Side-chain choices in a minibinder for a Sphingobacterium ASCH domain-containing protein

The surface this binder covers takes in a helical stretch of the target, the neighbouring strands and the loops beside them. It offers tyrosine, leucine, alanine and valine side chains among charged and polar groups. The target is an ASCH domain-containing protein from Sphingobacterium, and the binder is a 66-residue minibinder with two helices.

Target sequence: MEHINFSKNWNNKLDCEAFTTLRMPNERYKTGQVFEITLNEESKGCATLVAIKYINLEDITEYIARLDTGCSAEDCKNLIRDIYPKADFTQQRLAYLLFVKSKDN

Starting binder sequence: NAPEGNESPELRALRQARVLEFRKRLADIVKQVHSGEIKSAEEKWARVKAMGEEIVAKIKEEEAAQ

The predicted pose of the binder on its target:
């Protein structure tokens, strides 16, 4: 089973039935795929990846940032730059992933 | 999330409640669409965008009112 780990439960989103994350693109992200969700390697249950959108860092709007981390758009962009300090976001897009938790948690 | 010198605790709590409302409504939309069936990725994201912009507008109104 594929896994996706979080280092922090931003804005308690991992406790919500639906949540998003912004990640570097990866072949393992496919709609319909079930992931084990972990917070610092501790399981938070499973979620299905129901939608993917590829966006530029500069296209992160207030609603994207608030939904994802609870932060403003500028704070969210800065957080992403800090996580991926070597990335060139003028040429690198992000994968915006929408998860819905599995009922059997 | 350690914003310092920002809004009052009441405004912060209200903003957080609006974001939780957003996630609840997002879950409802996904339930009604019932999964990753390819109906229209553009339509799904358009609904998310419209709802998200509505919620952000409410947050901004509340911030402007102090």
């Amino acid at each position: 089973m594929e896994h996706i780990n979080f280092s922090k439960n931003w804005n308690n989103k991992l406790d919500c039935e639906a949540f998003t994350t912004l990640r570097m693109p990866n072949e393992r992200y496919k709609t319909g795929q079930v992931f084990e969700i972990t917070l610092n390697e501790e399981s938070k249950g499973c979620a299905t990846l129901v939608a993917i959108k590829y966006i530029n860092l500069e296209d992160i709007t207030e609603y994207i940032a608030r939904l994802d981390t609870g932060c403003s758009a500028e704070d969210c962009k800065n957080l992403i730059r800090d996580i991926y300090p070597k990335a060139d976001f003028t040429q690198q897009r992000l994968a915006y992933l929408l998860f819905v938790k599995s009922k059997d948690n | 999330n350690a914003p310092e010198g920002n809004e009052s605790p009441e405004l912060r709590a209200l903003r957080q409640a609006r974001v939780l409302e957003f996630r609840k409504r997002l879950a409802d939309i996904v339930k009604q669409v019932h999964s990753g069936e390819i109906k229209s990725a553009e339509e799904k994201w358009a609904r998310v965008k419209a709802m998200g912009e509505e919620i952000v507008a409410k947050i901004k109104e509340e911030e402007a009112a102090q």

Every structure and binding outcome here is a computer prediction, and none has been measured.

In the starting model, the binder's first helix lays V19, F22, R23, L26 and V30 across the target, while K31 pairs with target E17. The second helix sets W45 against the region around target K53, and K49 and V56 against target Y63. Each round makes one or more substitutions in the parent, the best design so far, and compares the variant with it.

Round 1. Up, down or flat: where does predicted binding go after E53Y?

Prediction: Flat. The glutamate on the binder's second helix only grazes target Y63, whereas tyrosine rests against it. Aromatic rings often pack well together, but the added contact brings no clear benefit here. The starting design remains the parent.

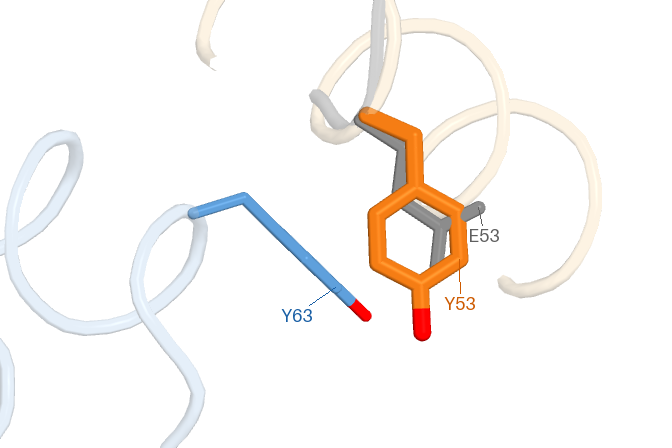
E53Y beside target Y63, with the old side chain in gray, the new one in orange and target residues in blue. Each close-up shows one of several predicted models, with close polar atoms joined by dashes; the text counts only contacts that most of the models share.

Round 2. Is G52P expected to give the target a stronger partner than the parent?

Prediction: No, a far weaker one. Binder G52 lies in the second helix, just brushing target Y63. With proline there, no reliable bound arrangement emerges. Proline lacks the backbone NH that a helix uses for hydrogen bonding and also adds bulk, so either distortion or crowding could be responsible.

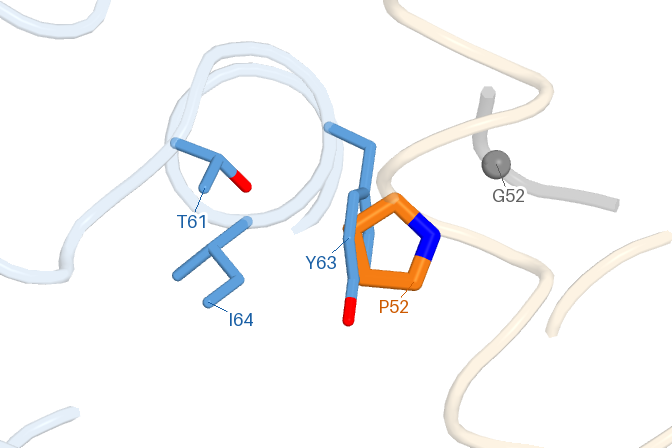
G52P laid onto the parent's pose, with target T61, Y63 and I64.

Round 3. Does the W45E variant bind more tightly than the parent in the model?

Prediction: Yes, more tightly. Tryptophan on the second helix lies against target A51, I52, K53 and Y96 and hydrogen bonds to the I52 backbone. Glutamate keeps only a light touch on K53, and binder K31 now sits near the like charge of target K103. These contacts do not readily explain the gain, although a negative charge near K53 may help. W45E is carried forward.

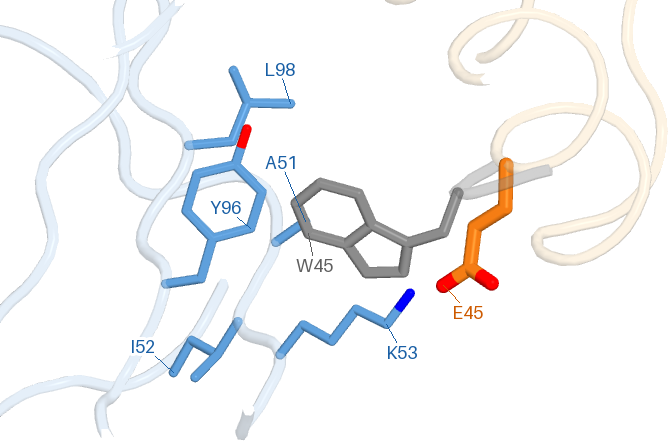
W45E with target A51, I52, K53, Y96 and L98.

Round 4. Does computed binding rise, fall or hold after V56Y?

Prediction: It falls steeply. Valine on the second helix nestles against target E62 and Y63, and the tyrosine variant cannot be placed with confidence. A space that suits a compact hydrophobic group is probably too small for the ring.

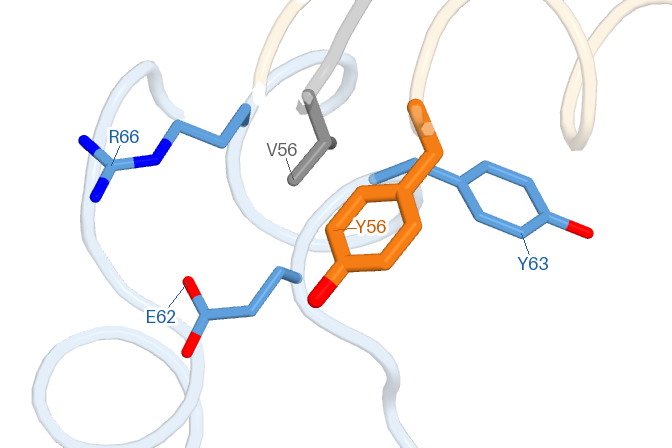
V56Y with target E62, Y63 and R66.

Round 5. Would G52V make a stronger predicted partner for the target?

Prediction: No, a much weaker one. The parent's glycine skims target Y63, but with valine the binding mode becomes uncertain. Valine retains its backbone NH, so proline's peculiar backbone cannot account for both results. Lack of room at this point on the second helix would fit both.

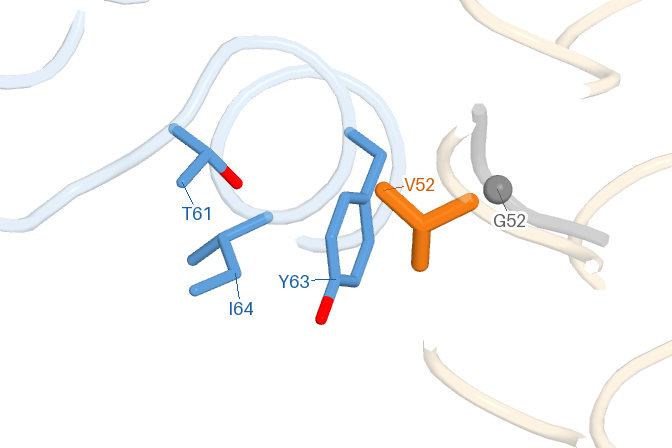
G52V laid onto the parent's pose, with target T61, Y63 and I64.

Round 6. Is K44F+E63R modelled to bind more tightly than the parent?

Prediction: Yes, far more tightly. Both positions are on the second helix. K44 grazes target A51, and phenylalanine lightly touches both A51 and L98, nonpolar neighbours that may suit it better. Binder E63 has a salt bridge to target R66, whereas R63 makes no lasting contact.

Elsewhere, binder E4 now pairs with target R66, though it also approaches the like charge of target D75, and binder N1 hydrogen bonds to the backbone of target T69. The gain cannot be assigned to either substitution alone. Both join W45E in the parent.

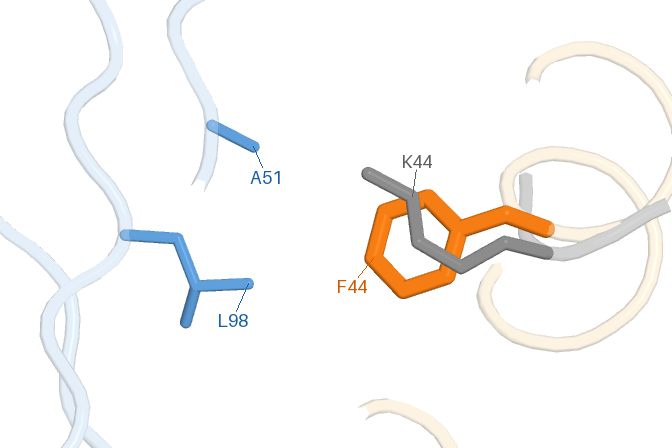
K44F with target A51 and L98.

Round 7. Up, down or flat: what is expected of binding after G52D?

Prediction: Down, by a wide margin. Aspartate puts a charged side chain where glycine just reaches target Y63, and the model finds no convincing complex. Proline, valine and aspartate differ chemically but are all larger than glycine, which again suggests crowding.

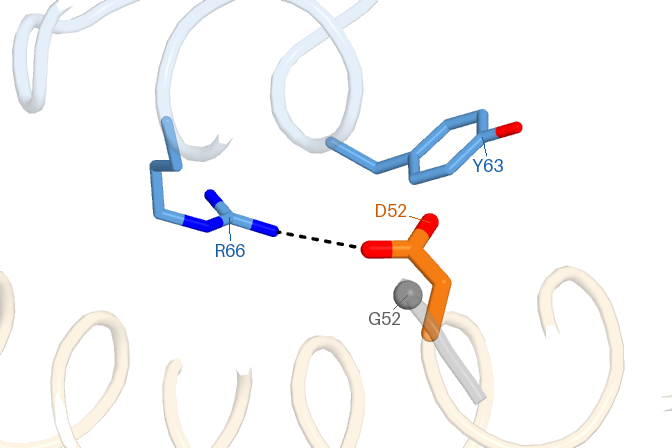
G52D with target Y63 and R66.

Round 8. Does R23K+K49E offer the target a stronger partner in the model?

Prediction: No, a far weaker one. From the first helix, R23 hydrogen bonds to target N11 and to the backbone of N11 and L67, while also lying against K13, C16 and F19. Binder K49 leans on target Y63. The variant has no dependable pose. Lysine may be unable to reproduce arginine's spread of hydrogen bonds, but the charge reversal at position 49 could matter too.

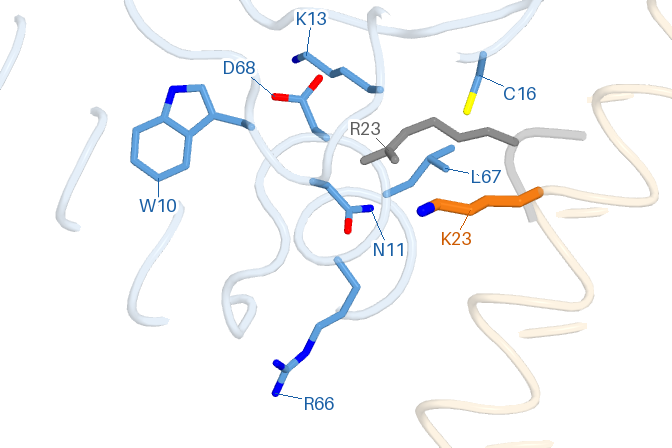
R23K with target W10, N11, K13, C16, R66, L67 and D68.

Round 9. Is the F22W variant predicted to hold the target more tightly than the parent does?

Prediction: No, less tightly. Phenylalanine on the first helix sits against target Y63 and L67, while tryptophan keeps no consistent contact with the target. Both are aromatic, so the likely difficulty is fitting the larger double ring onto this patch.

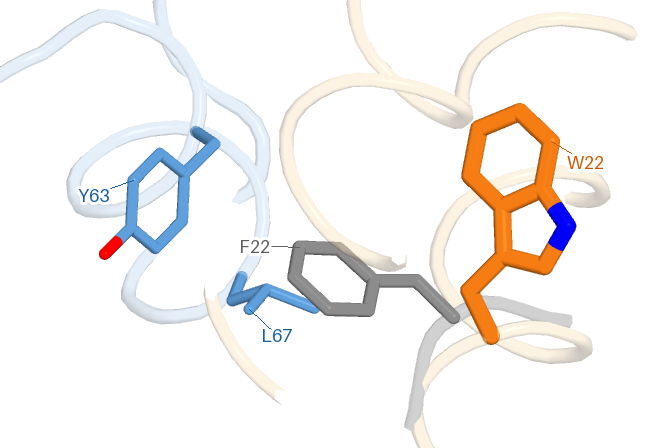
F22W with target Y63 and L67.

Round 10. After V19I+E61A, is modelled binding up, down or flat?

Prediction: Flat. V19 on the first helix touches target N11, R66 and G70, and isoleucine keeps R66 and G70. Position 61 on the second helix has no regular target contact as either residue. Binder F44 settles onto target L98, while binder R23 and E45 lose their packing with target F19 and K53, respectively. These small shifts may cancel out, and the parent stays.

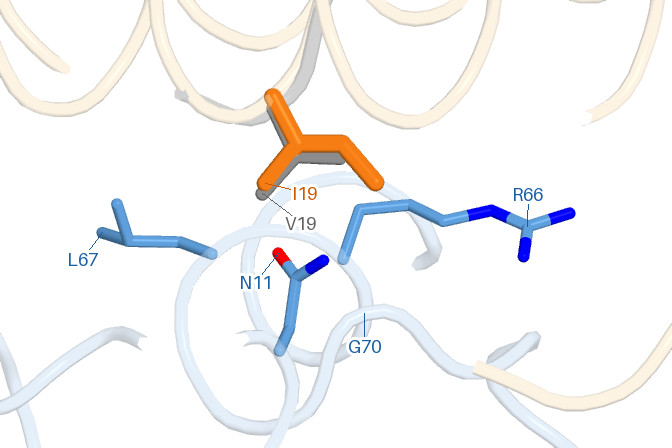
V19I with target N11, R66, L67 and G70.

Round 11. Should we expect a stronger partner from V19D+K49M?

Prediction: No, a much weaker one. In the parent, V19 covers target N11, R66 and G70, and K49 meets target Y63. The variant's placement is unreliable. Burying aspartate at a packed position could be costly even near an arginine, though its effect cannot be separated from that of K49M.

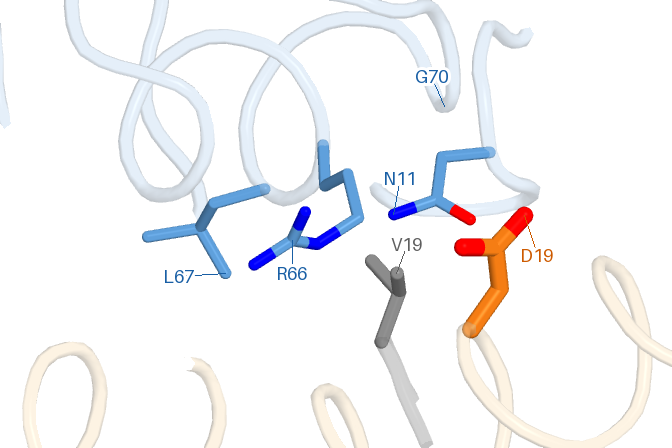
V19D with target N11, R66, L67 and G70.

Round 12. Does E53V tighten computed binding relative to the parent?

Prediction: No, it loosens it greatly. E53 makes only glancing contact with target Y63, yet valine leaves no trustworthy complex, so the contacts explain little. Since tyrosine is tolerated in round 1, neither lost charge nor size is an obvious cause. Valine branches close to the backbone and may unsettle the second helix here.

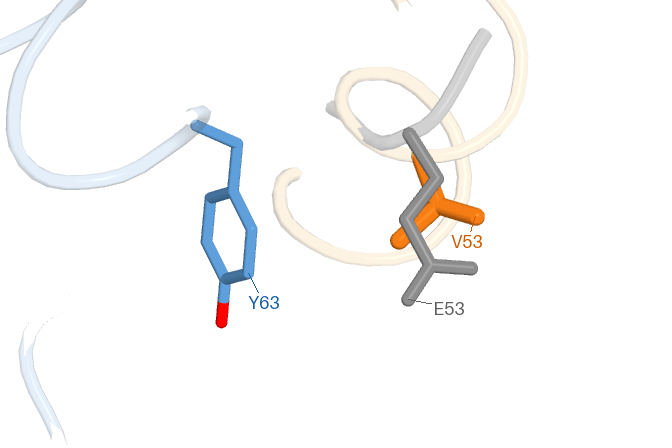
E53V with target Y63.

Round 13. Up, down or flat: how does predicted binding respond to F22M?

Prediction: Up. Methionine keeps phenylalanine's contacts with target Y63 and L67 and also reaches R66. Binder F44 gains packing against target L98, while binder R23 loses its packing against target N11. Taken with F22W, this suggests that a slim, flexible hydrophobic chain follows the target helix better than a rigid ring. F22M becomes part of the parent.

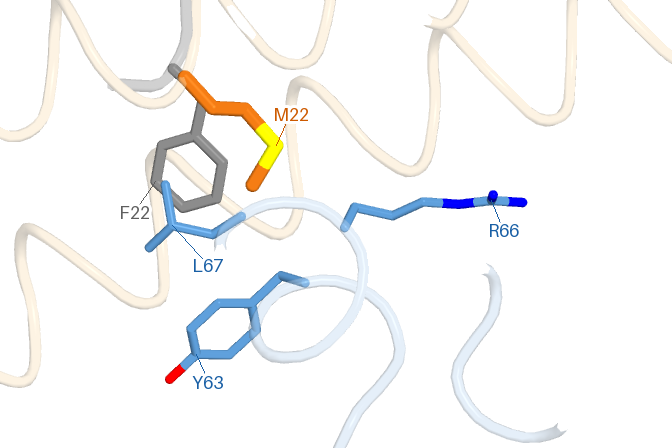
F22M with target Y63, R66 and L67.

Round 14. Does R23E give the target a stronger predicted partner than the parent?

Prediction: No, a far weaker one. In this parent, R23 hydrogen bonds to the backbone of target W10, N11, L67 and D68 and rests on K13, C16 and L67. With glutamate, the model cannot settle on a pose. Backbone carbonyls need hydrogen bond donors, so replacing arginine with a negatively charged acceptor probably removes an anchor.

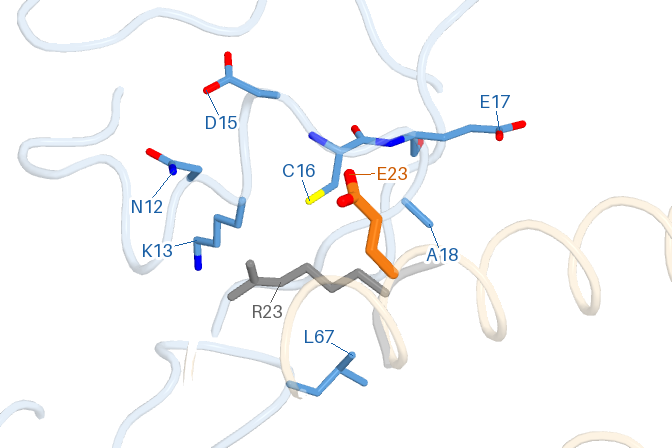
R23E laid onto the parent's pose, with target N12, K13, D15, C16, E17, A18 and L67.

Round 15. Is L26I+K31Y expected to bind more tightly than the parent?

Prediction: No, far less tightly. On the first helix, L26 fits against target A18, L67 and L98, and K31 forms a salt bridge with target E17. No credible bound structure is found for the variant. Isoleucine changes the shape presented to the hydrophobic patch and tyrosine removes the charge pair, so either or both could explain the loss.

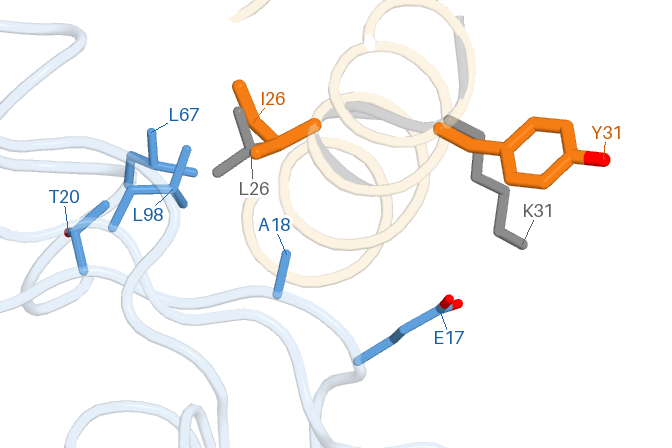
L26I+K31Y laid onto the parent's pose, with target E17, A18, T20, L67 and L98.

Round 16. Does modelled binding rise, fall or hold with K49V+V56A?

Prediction: It falls sharply. Binder K49 and V56 both press on target Y63, with V56 also meeting E62, and the variant has no well-defined placement. Shortening both side chains may deprive the second helix of support, but their separate contributions are unknown.

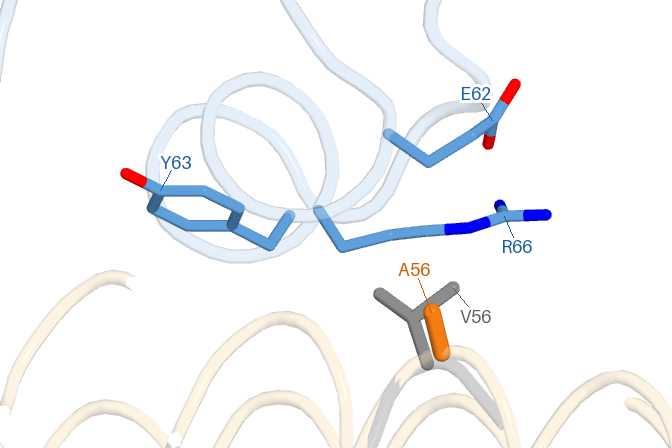
V56A laid onto the parent's pose, with target E62, Y63 and R66.

Round 17. Would the target have a stronger partner with Q16V, according to the model?

Prediction: No, an equivalent one. Glutamine on the first helix lies against target N11 and hydrogen bonds to it through the binder backbone. Valine loses the packing but keeps the bond, and binder N1 now touches N11. A backbone bond needs no particular side chain, which may explain the tolerance. The parent is unchanged.

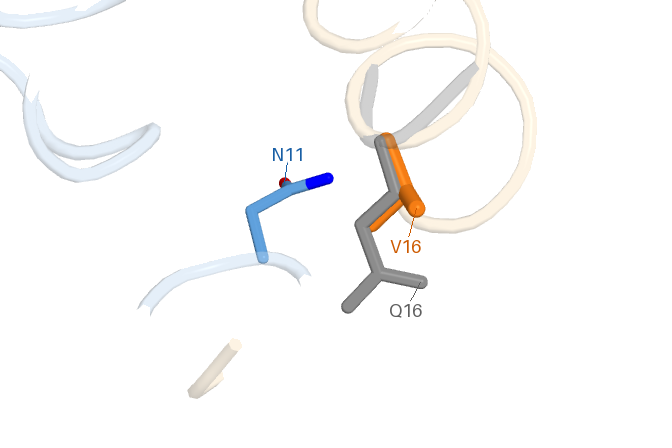
Q16V with target N11.

Round 18. Is V19I+K58Q computed to bind more tightly than the parent?

Prediction: No, about as tightly. Isoleucine again keeps valine's contacts with target R66 and G70 but not N11. On the second helix, neither K58 nor Q58 engages the target steadily. Binder E4 and R15 lose hydrogen bonds to the backbone of target S72 and G70, respectively, perhaps offset by E4 leaving the like charge of target D75. Neither substitution is kept.

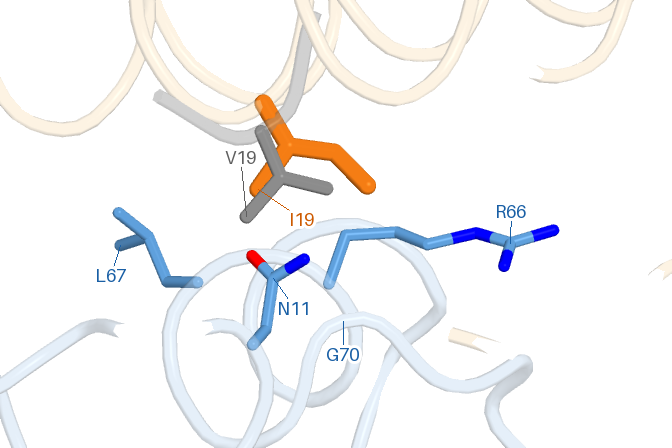
V19I with target N11, R66, L67 and G70.

Round 19. Up, down or flat: where does L20M leave predicted binding?

Prediction: Flat. Leucine on the first helix brushes target N11 and C16, while methionine makes fuller contact with N12 and C16. Extra packing on these loop residues appears to add little, and the parent stays.

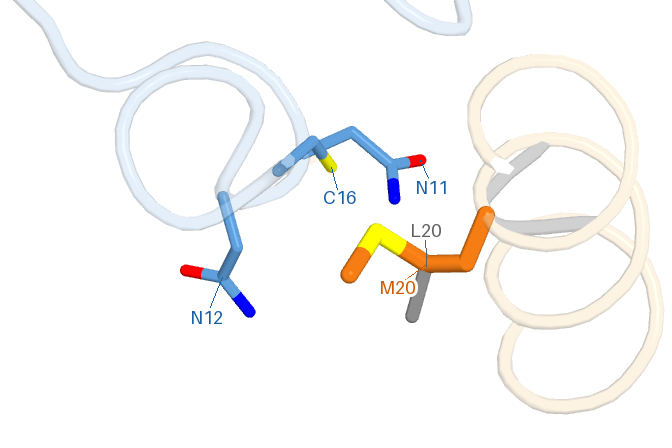
L20M with target N11, N12 and C16.

The best design in the series is the round 13 variant, F22M+K44F+W45E+E63R relative to the start. Its predicted binding is far better than that of the starting design, and its interface is modelled with confidence.

Final binder sequence: NAPEGNESPELRALRQARVLEMRKRLADIVKQVHSGEIKSAEEFEARVKAMGEEIVAKIKEERAAQ

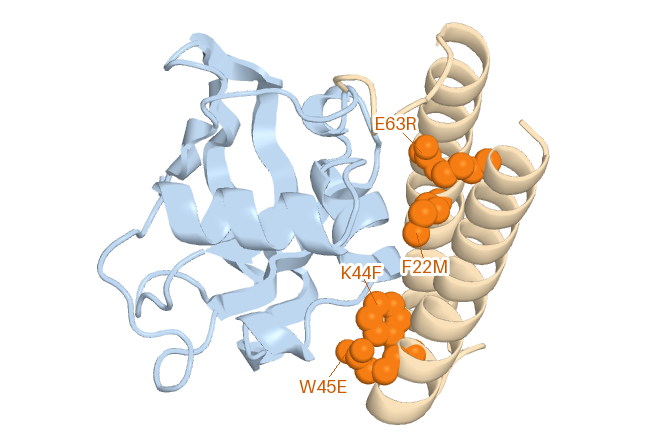
The final complex, with the target in pale blue, the binder in pale orange and side chains that differ from the start as orange spheres.

On the binder's first helix, the predictions favor arginine at 23, donating hydrogen bonds to the target backbone, and flexible methionine at 22 against target Y63, R66 and L67. Position 19 accepts valine or isoleucine. L26 on the hydrophobic patch and K31 opposite target E17 are worth retaining, although they are only tested together. Positions 16, 20, 58 and 61 tolerate the substitutions tried.

On the second helix, the predictions favor glycine at 52, compact valine at 56 and lysine at 49 around target Y63, with the caution that K49 is never changed alone. They prefer glutamate at 45, which forms a salt bridge with target K53 in the final model, and F44 with R63 as a pair. They argue against added bulk at 52, tryptophan at 22, tyrosine at 56, valine at 53 and a negative charge at 23 or, less certainly, at 19.